# A minibinder against an ester cyclase

The target was an ester cyclase from Actinomycetota.

Target sequence: MPVILPDANPDGDTEETRRVFVEFMVGQERDFPYPPDDSWKGRMRALVEEYCDPDIVIRNVPVRSPGRDGYADFLVALGMAYPDGQTSFNLIAADGDTVASKWTFRATQQSAHFEHGAAGQKIEIDGMSFARVRGGKLVEYYSLADKLAWAKQLGIVDQSVEL

Starting minibinder: GGEDEEDESEEERELFEEVMDLFFSALAMAADIYHKFRDSMNEEDKEEYKSIGFEVIFLYGAIFYSDMPLEEIKELLEALIERLKKFYEKLA

Computed backbone of the complex, before any changes:
């Protein structure tokens, strides 16, 4: 089987691509008391509006609708679910108009609706993300999170399951 | 016209946020049950927990990979949360 290599990315600005991606990721940093209020949700949506093309293509991220609005909805929901969530980037590598990253997400799985209070199960999820930047905005975003590890850590999937 | 369309979009957004809050609450409750009671479940309890896990996976798919209305998904999540509360009480 031949190895098929990608075309070079001669039109991108590597430094701009890296800068835009890093600024977008840093802008998502949490600095609010739990639970988040409408001000935080508004700031997240404004951040997405600033850094994402309206028709950004979102791949392998669970969004209910296409484009920038669906991505904003997902990011707001994720922040509500994991108010103490922290992302550590192990690698950010840009080349032309693309950037690849490797990260670890750490958070506590809690419930506001359960009177007994969930014990606060800790999660630690590895993942990778890829983005494309054009005109100073993200035009494509792909994420590959270790969802099986996540489900096993929560107990939703049996520990013996292997994929 | 346009104002009514904007109001419906805002209502849909708020409903999605509510659905996601319920979904993550169900996840947290299921995780709590697993980690507290996994070693004391009899065979019937293990089958019930497995069934709950399938329902969680189904609802994840319903939210992101189906055309099911969010109001219907909300009703199913509310029922799942009640199911989880009763199961917790049985095991405790």
């Amino acid at each position: 089987m031949p190895v098929i290599l990608p075309d070079a990315n001669p039109d991108g600005d590597t430094e701009e691509t890296r800068r835009v991606f890093v600024e977008f990721m840093v802008g998502q940093e949490r600095d609010f008391p739990y639970p988040p209020d409408d001000s935080w949700k508004g700031r997240m949506r404004a951040l997405v509006e600033e850094y994402c093309d309206p028709d950004i293509v979102i791949r392998n991220v669970p969004v209910r609708s296409p484009g920038r609005d669906g991505y904003a909805d997902f990011l707001v929901a994720l922040g509500m679910a994991y108010p103490d969530g922290q992302t550590s980037f192990n690698l950010i590598a840009a080349d032309g108009d693309t950037v690849a990253s490797k990260w670890t997400f750490r958070a506590t799985q809690q419930s506001a609706h359960f009177e007994h209070g969930a014990a606060g199960q800790k999660i630690e999820i590895d993942g990778m993300s890829f983005a494309r930047v054009r005109g100073g905005k993200l035009v494509e975003y792909y994420s590959l999170a270790d969802k099986l590890a996540w489900a096993k850590q929560l107990g939703i999937v049996d520990q013996s399951v292997e994929l | 016209g346009g104002e009514d369309e904007e109001d419906e979009s805002e209502e849909e957004r708020e409903l999605f946020e509510e659905v996601m809050d319920l979904f993550f609450s169900a996840l947290a409750m299921a995780a709590d049950i697993y980690h507290k009671f996994r070693d004391s479940m009899n065979e019937e309890d293990k089958e019930e927990y497995k069934s709950i896990g399938f329902e969680v996976i189904f609802l994840y798919g319903a939210i992101f990979y189906s055309d099911m209305p969010l109001e219907e998904i909300k009703e199913l999540l509310e029922a799942l949360i009640e199911r989880l509360k009763k199961f917790y009480e049985k095991l405790a």

All structures were computed, as was every verdict on whether a replacement strengthened, weakened or preserved binding; nothing was measured.

## The binder's first helix and the target's Q109 to Q121 loop

The first trial made M29H+A30P in the binder's first helix, where M29 rested against target F114 and A30 grazed target L154 and I156. Predicted affinity stood below that of the starting design, which remained the current lead. H29 still met F114, but binder S25 exchanged its hydrogen bond to target S111 for bonds to the nearby backbone, and binder Y34 left target G155. Proline, which cannot donate a helical hydrogen bond, was the likelier culprit.

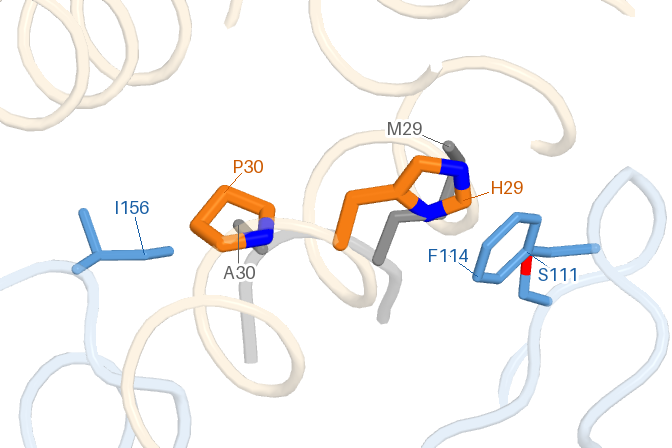
M29H+A30P near target S111, F114 and I156, with old side chains in gray, new ones in orange and target residues in blue. Each close-up shows one of several predicted models, with close polar atoms joined by dashes; the description keeps to bonds found in a majority of the models.

The second trial made A28G+Y60F. Binder A28 lay against target Q109 and Q110, and Y60, in the second helix, against target P62. Modelled binding strength seemed higher than for the current lead, and both replacements were carried forward. G28 only brushed target Q109, Q110 and S111, while F60 stayed on P62. Losing a methyl group may have eased the fit against the loop, or losing a hydroxyl may have made position 60 easier to bury.

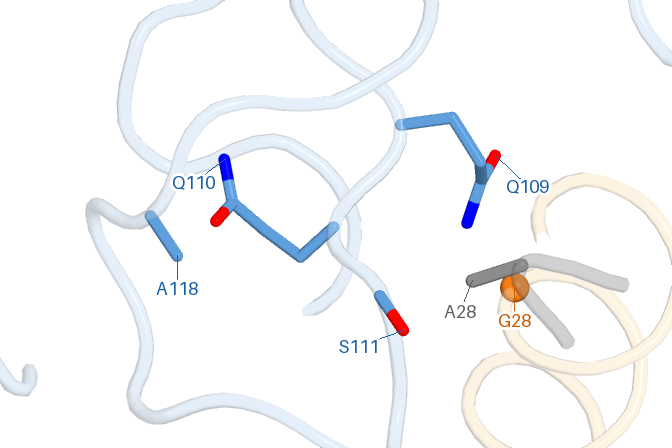
A28G beside target Q109, Q110, S111 and A118.

Next came L27V+H35F+M68K. Binder L27 touched target Q109, W150, L154 and I156; H35 hydrogen-bonded to target Q121 and the Q153 backbone; and M68, in a loop, shared a backbone hydrogen bond with target R64. The predicted effect was favorable for binding, and all three joined the current lead. V27 retained only W150, F35 lay against Q121 and L154, and K68 kept the backbone bond. Binder V56 and F60 also reached target I156 and K147, respectively. New nonpolar packing may have outweighed the lost hydrogen bonds, though no single replacement could be credited.

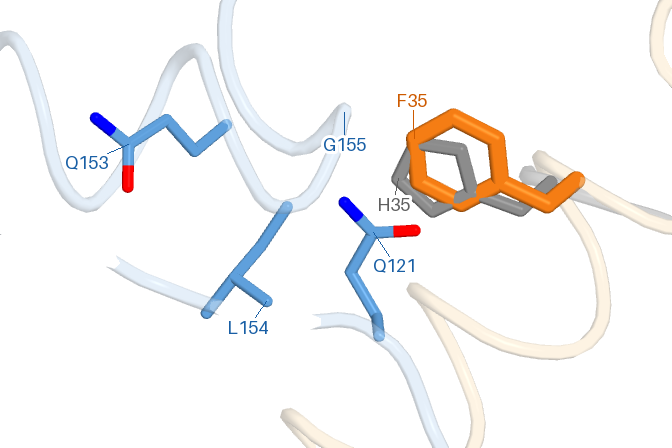
H35F with target Q121, Q153, L154 and G155.

R13Q+A31Y+F64L altered binder R13, which sat against the like-charged target R45; A31, which touched target L154; and F64, which covered target P62 and V63. When these replacements were made, computed binding went down sharply. Q13 stayed by R45, L64 met target V61, P62 and K147, and Y31 hydrogen-bonded to the backbone of target A119 and Q121. However, binder F24 lost target Y82, and F35 lost L154. The bulky tyrosine may have made its bonds at the expense of its neighbors' fit.

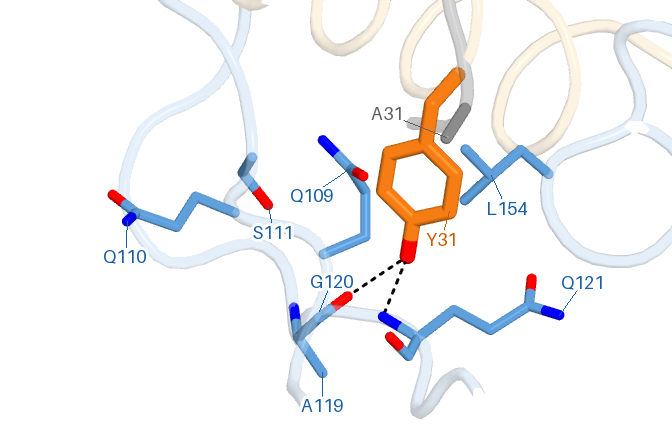
A31Y among target Q109, S111, A119, Q121 and L154.

In M20A+S25K+V27L, the outgoing M20 had touched target A77, S25 had bonded to the target A112 backbone, and V27 had met target W150. Predicted affinity stood about level with that of the current lead, which was retained. A20 hardly reached A77 and K25 had no stable partner, while L27 regained its wider contacts. Gains and losses may have cancelled, or these positions may simply have been tolerant.

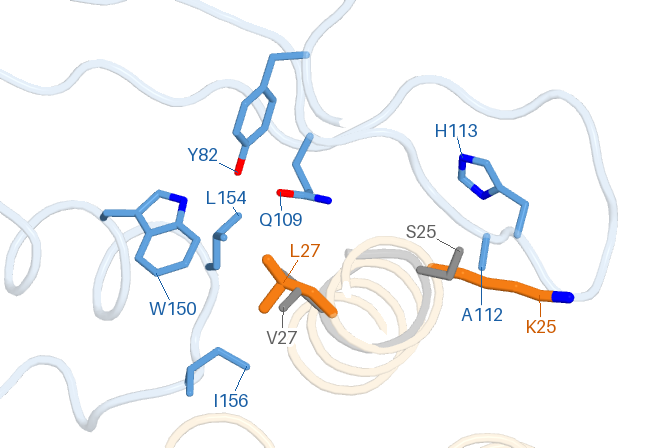
V27L+S25K near target Q109, A112, H113, W150, L154 and I156.

## The surfaces around target W150 and P62

The sixth trial made F23Y+Y49R+F64L. Binder F23 had no lasting contact, Y49 lay on target G155 and bonded to its backbone, and F64 covered target P62 and V63. Modelled binding strength seemed level with the current lead, and the set was not kept. Y23 reached target W150, R49 preserved the backbone bond and added a salt bridge to target D158, and L64 stayed on P62. Because F64L was tolerated here, the fourth trial's large loss more probably arose at position 13 or 31.

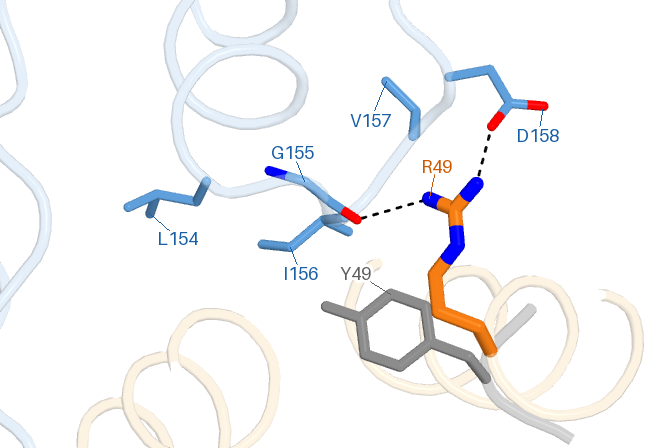
Y49R beside the target stretch from L154 to D158.

R13E+A31W+I63D again changed the binder residues facing target R45 and L154, along with I63, which shared a backbone hydrogen bond with target R64. The computed effect was strongly unfavorable for binding. Although glutamate might have paired with R45, E13 lay near the like-charged target D73, and binder E17 lost its salt bridge to R45. W31 occupied target Q121 and L154 while binder F35 lost both, and D63 made no stable contact. Crowding at position 31 again seemed plausible, but both trials had also removed R13, so the causes could not be separated.

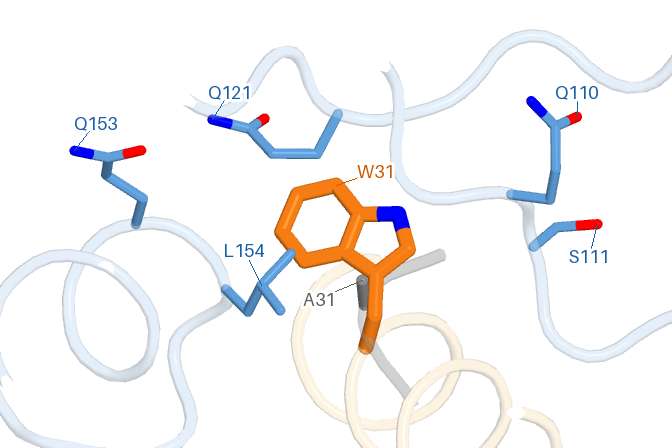
A31W with target Q110, S111, Q121, Q153 and L154.

The eighth trial made M29I+F64W+K68E. Binder M29 rested on target F114, F64 on target P62 and V63, and K68 had a backbone bond with target R64. With these replacements, predicted binding went up, and the variant became the current lead. I29 kept F114, W64 kept P62, and E68 only skimmed R64. Elsewhere, binder F16 gained P62, and both F16 and M20 reached target F74. The set may have seated the first helix better on this hydrophobic patch.

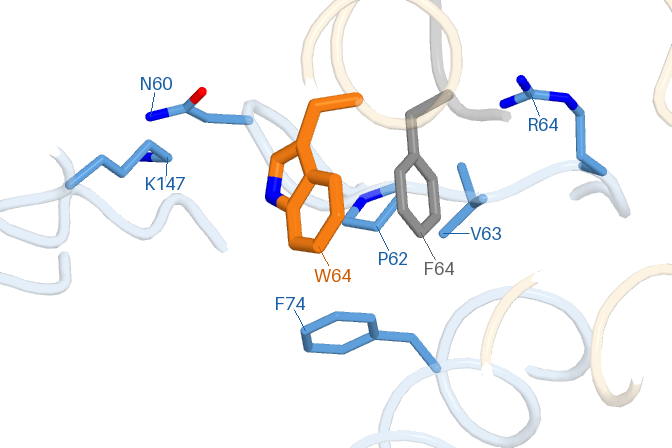
F64W near target N60, P62, V63, R64, F74 and K147.

F23L+F24L replaced adjacent rings in the first helix. Binder F23 by now touched target W150, while F24 lay on target A81 and Y82 and had a backbone bond with Q109. Predicted affinity stood far below that of the current lead. L24 preserved its predecessor's contacts, but L23 lost W150, and binder F16 and M20 came away from target F74. Leucine offered hydrophobicity without a broad, flat face, which may have mattered most beside W150.

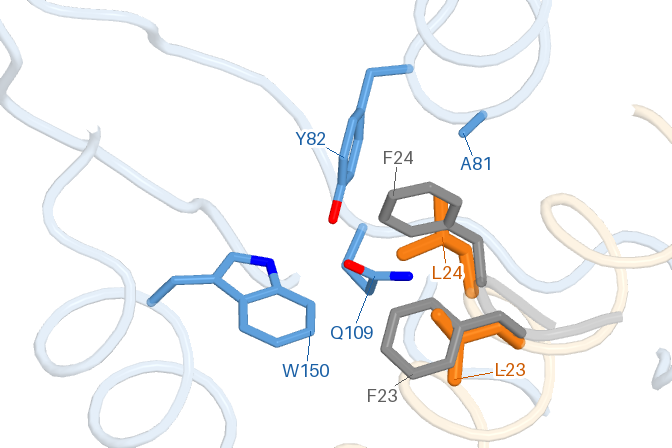
F23L+F24L with target A81, Y82, Q109 and W150.

## The binder's second helix and target K147 to V157

The tenth trial made I57T+F60W+L70K. Binder I57 touched target I156 and V157, F60 lay along target K147, and L70, in the third helix, leaned on target R64. Modelled binding strength seemed lower than for the current lead. W60 kept K147, but T57 scarcely reached its partners, K70 had none, and binder A62 and I63 lost their backbone bonds with R64. Threonine probably suited the nonpolar patch poorly, and lysine may have been repelled by the arginine.

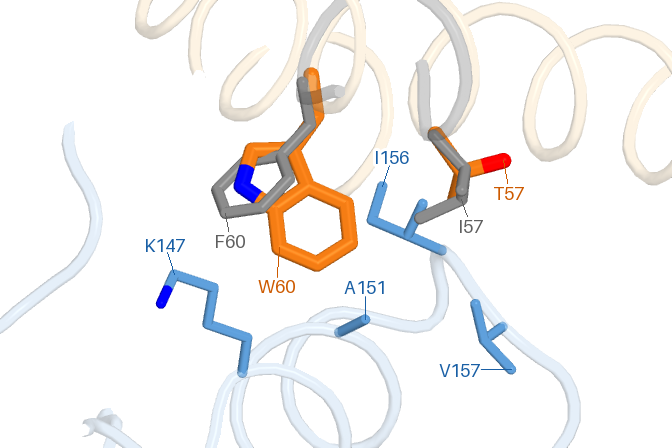
I57T+F60W facing target K147, A151, I156 and V157.

Y49N+F60L exchanged the binder rings lying on target G155 and K147, respectively. The predicted effect was roughly neutral for binding, leaving the current lead unchanged. N49 fell out of contact, whereas L60 touched K147 and target W150, and binder W64 gained target F74 and K147. Either the tyrosine contributed little or the added packing made up for it.

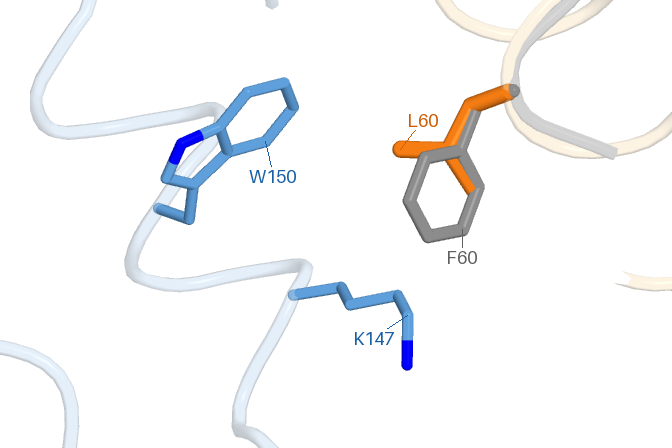
F60L beside target K147 and W150.

F23V+G53Y+W64V shrank the binder side chains on target W150 and P62 and enlarged G53, which had only grazed target I156. Once these replacements were made, computed binding dropped steeply. Y53 settled against I156 and V64 still touched P62, but V23 lost W150, and binder F16 and M20 again left target F74. The resemblance to the ninth trial suggested a need for a ring at position 23, although the other replacements could also have contributed.

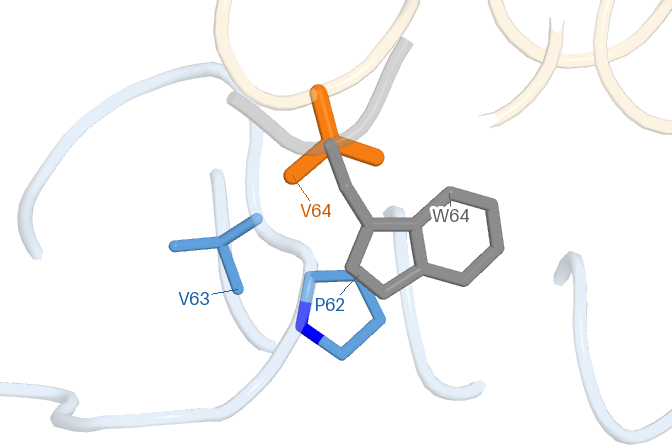
W64V at target P62 and V63, with the old binder laid onto the new pose.

## The loops at target R64 and F114

The thirteenth trial made F16R+S66Y+Y88W. Binder F16 nestled among target P62, R64, D73 and F74; S66, in a loop, had a backbone bond with R64; and Y88, in the third helix, covered target F114 and H116. Predicted affinity stood below that of the current lead. Y66 and W88 kept those contacts, while R16 formed a salt bridge with D73 but gave up P62 and F74. Binder M20 lost F74 as well. The ion pair apparently did not repay the lost hydrophobic packing.

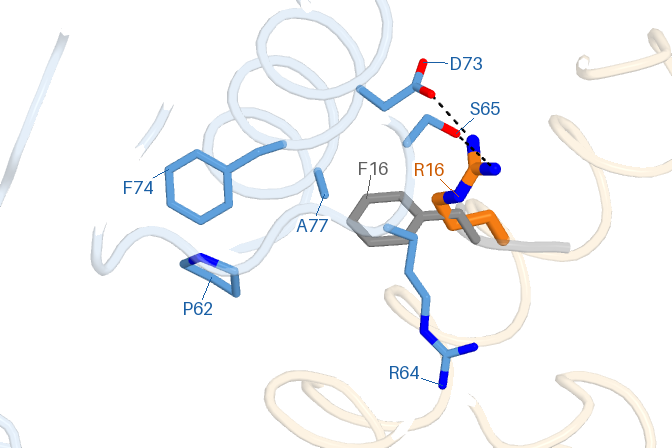
F16R among target P62, R64, S65, D73, F74 and A77.

I29E+F60M+E68L changed binder I29 on target F114, F60 on target K147, and E68 at the fringe of target R64. Modelled binding strength seemed level with the current lead, which stayed in place. E29 left F114 and just brushed target S111, M60 spanned K147 and target W150, and L68 remained peripheral. Like leucine earlier, methionine appeared able to stand in for the ring at position 60, perhaps offsetting a loss at position 29.

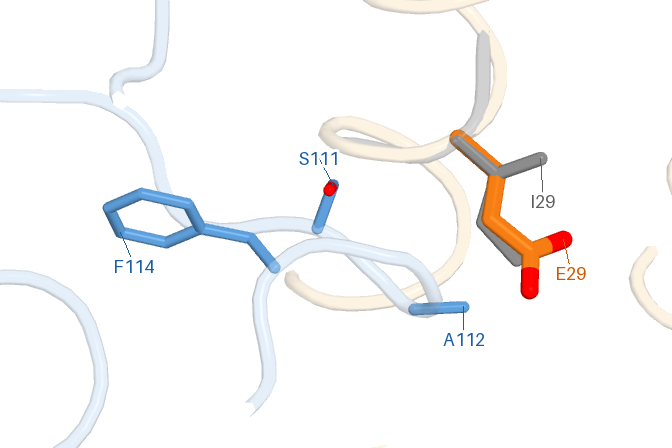
I29E near target S111, A112 and F114.

In R38K+F60Y+K85E, the binder's loop residue R38 had no stable partner, F60 touched target K147, and K85, in the third helix, lay against target F114. The computed effect was unfavorable for binding. K38 remained free and Y60 kept K147, but E85 left F114 and only grazed target H113. Binder F16 and M20 also lost target F74, for no reason evident in the contacts. A cost for the hydroxyl at position 60 would agree with the second trial, but the loss of lysine's packing on F114 was equally plausible.

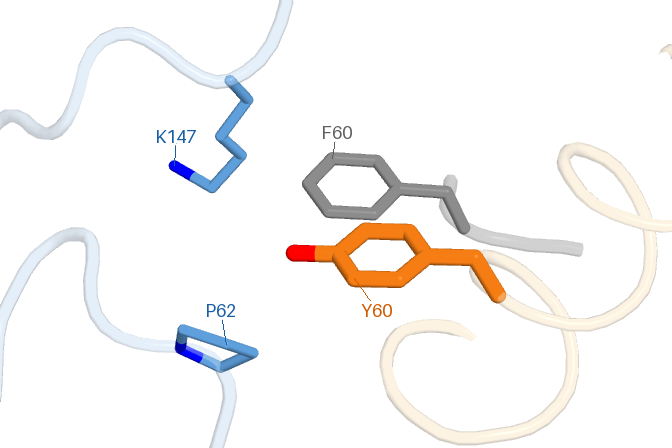
F60Y with target P62 and K147.

D32M+F60H+S66Y replaced binder D32, which hydrogen-bonded to target S111 and the A118 backbone, together with F60 on target K147 and S66 at target R64. When these replacements were made, predicted binding stayed about the same, and they were not adopted. M32 found target F114, H60 hydrogen-bonded to K147, and Y66 lost contact while binder D67 formed a salt bridge with R64. The exchanged interactions may have been of similar worth.

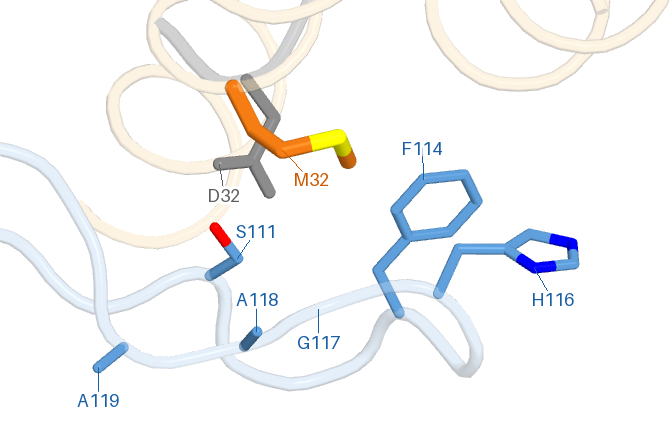
D32M beside target S111, F114 and H116 to A119.

## The whole interface

The best design overall came from the eighth trial and was predicted to bind far better than the start, with a confidently modelled interface. It carried L27V+A28G+M29I+H35F+Y60F+F64W+M68E.

Final sequence: GGEDEEDESEEERELFEEVMDLFFSAVGIAADIYFKFRDSMNEEDKEEYKSIGFEVIFLFGAIWYSDEPLEEIKELLEALIERLKKFYEKLA

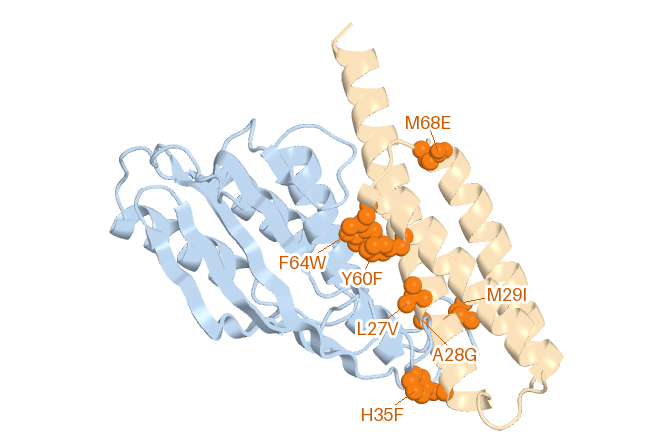
The final complex, with the target in pale blue, the binder in pale orange and side chains that differ from the start as orange spheres.

Because replacements always came in groups, the preferences of single positions remained inferences. The predictions favored a largely hydrophobic face on the binder's first helix: F16 and M20 on target F74, an aromatic ring at 23 on target W150, F24 on target A81 and Y82, and F35 on target Q121 and L154. Small residues suited positions 28 and 31, while binder E17, D21 and D32 supplied polar links to target R45, H113 and S111, respectively.

On the other helices, the predictions favored nonpolar side chains at 57, against target I156 and V157, and at 70, beside target R64, with tryptophan at 64 on target P62 and binder K85 and Y88 on target F114. Position 60, along target K147, accepted phenylalanine, leucine, methionine or histidine, and positions 49 and 68 also appeared permissive.

The predictions disfavored sets that put proline in the first helix, added bulk at 31 while replacing R13, removed the ring at 16 or 23, made 57 and 70 polar, or combined tyrosine at 60 with glutamate at 85. New hydrogen bonds and salt bridges did not rescue designs that gave up packing on target F74 or Y82.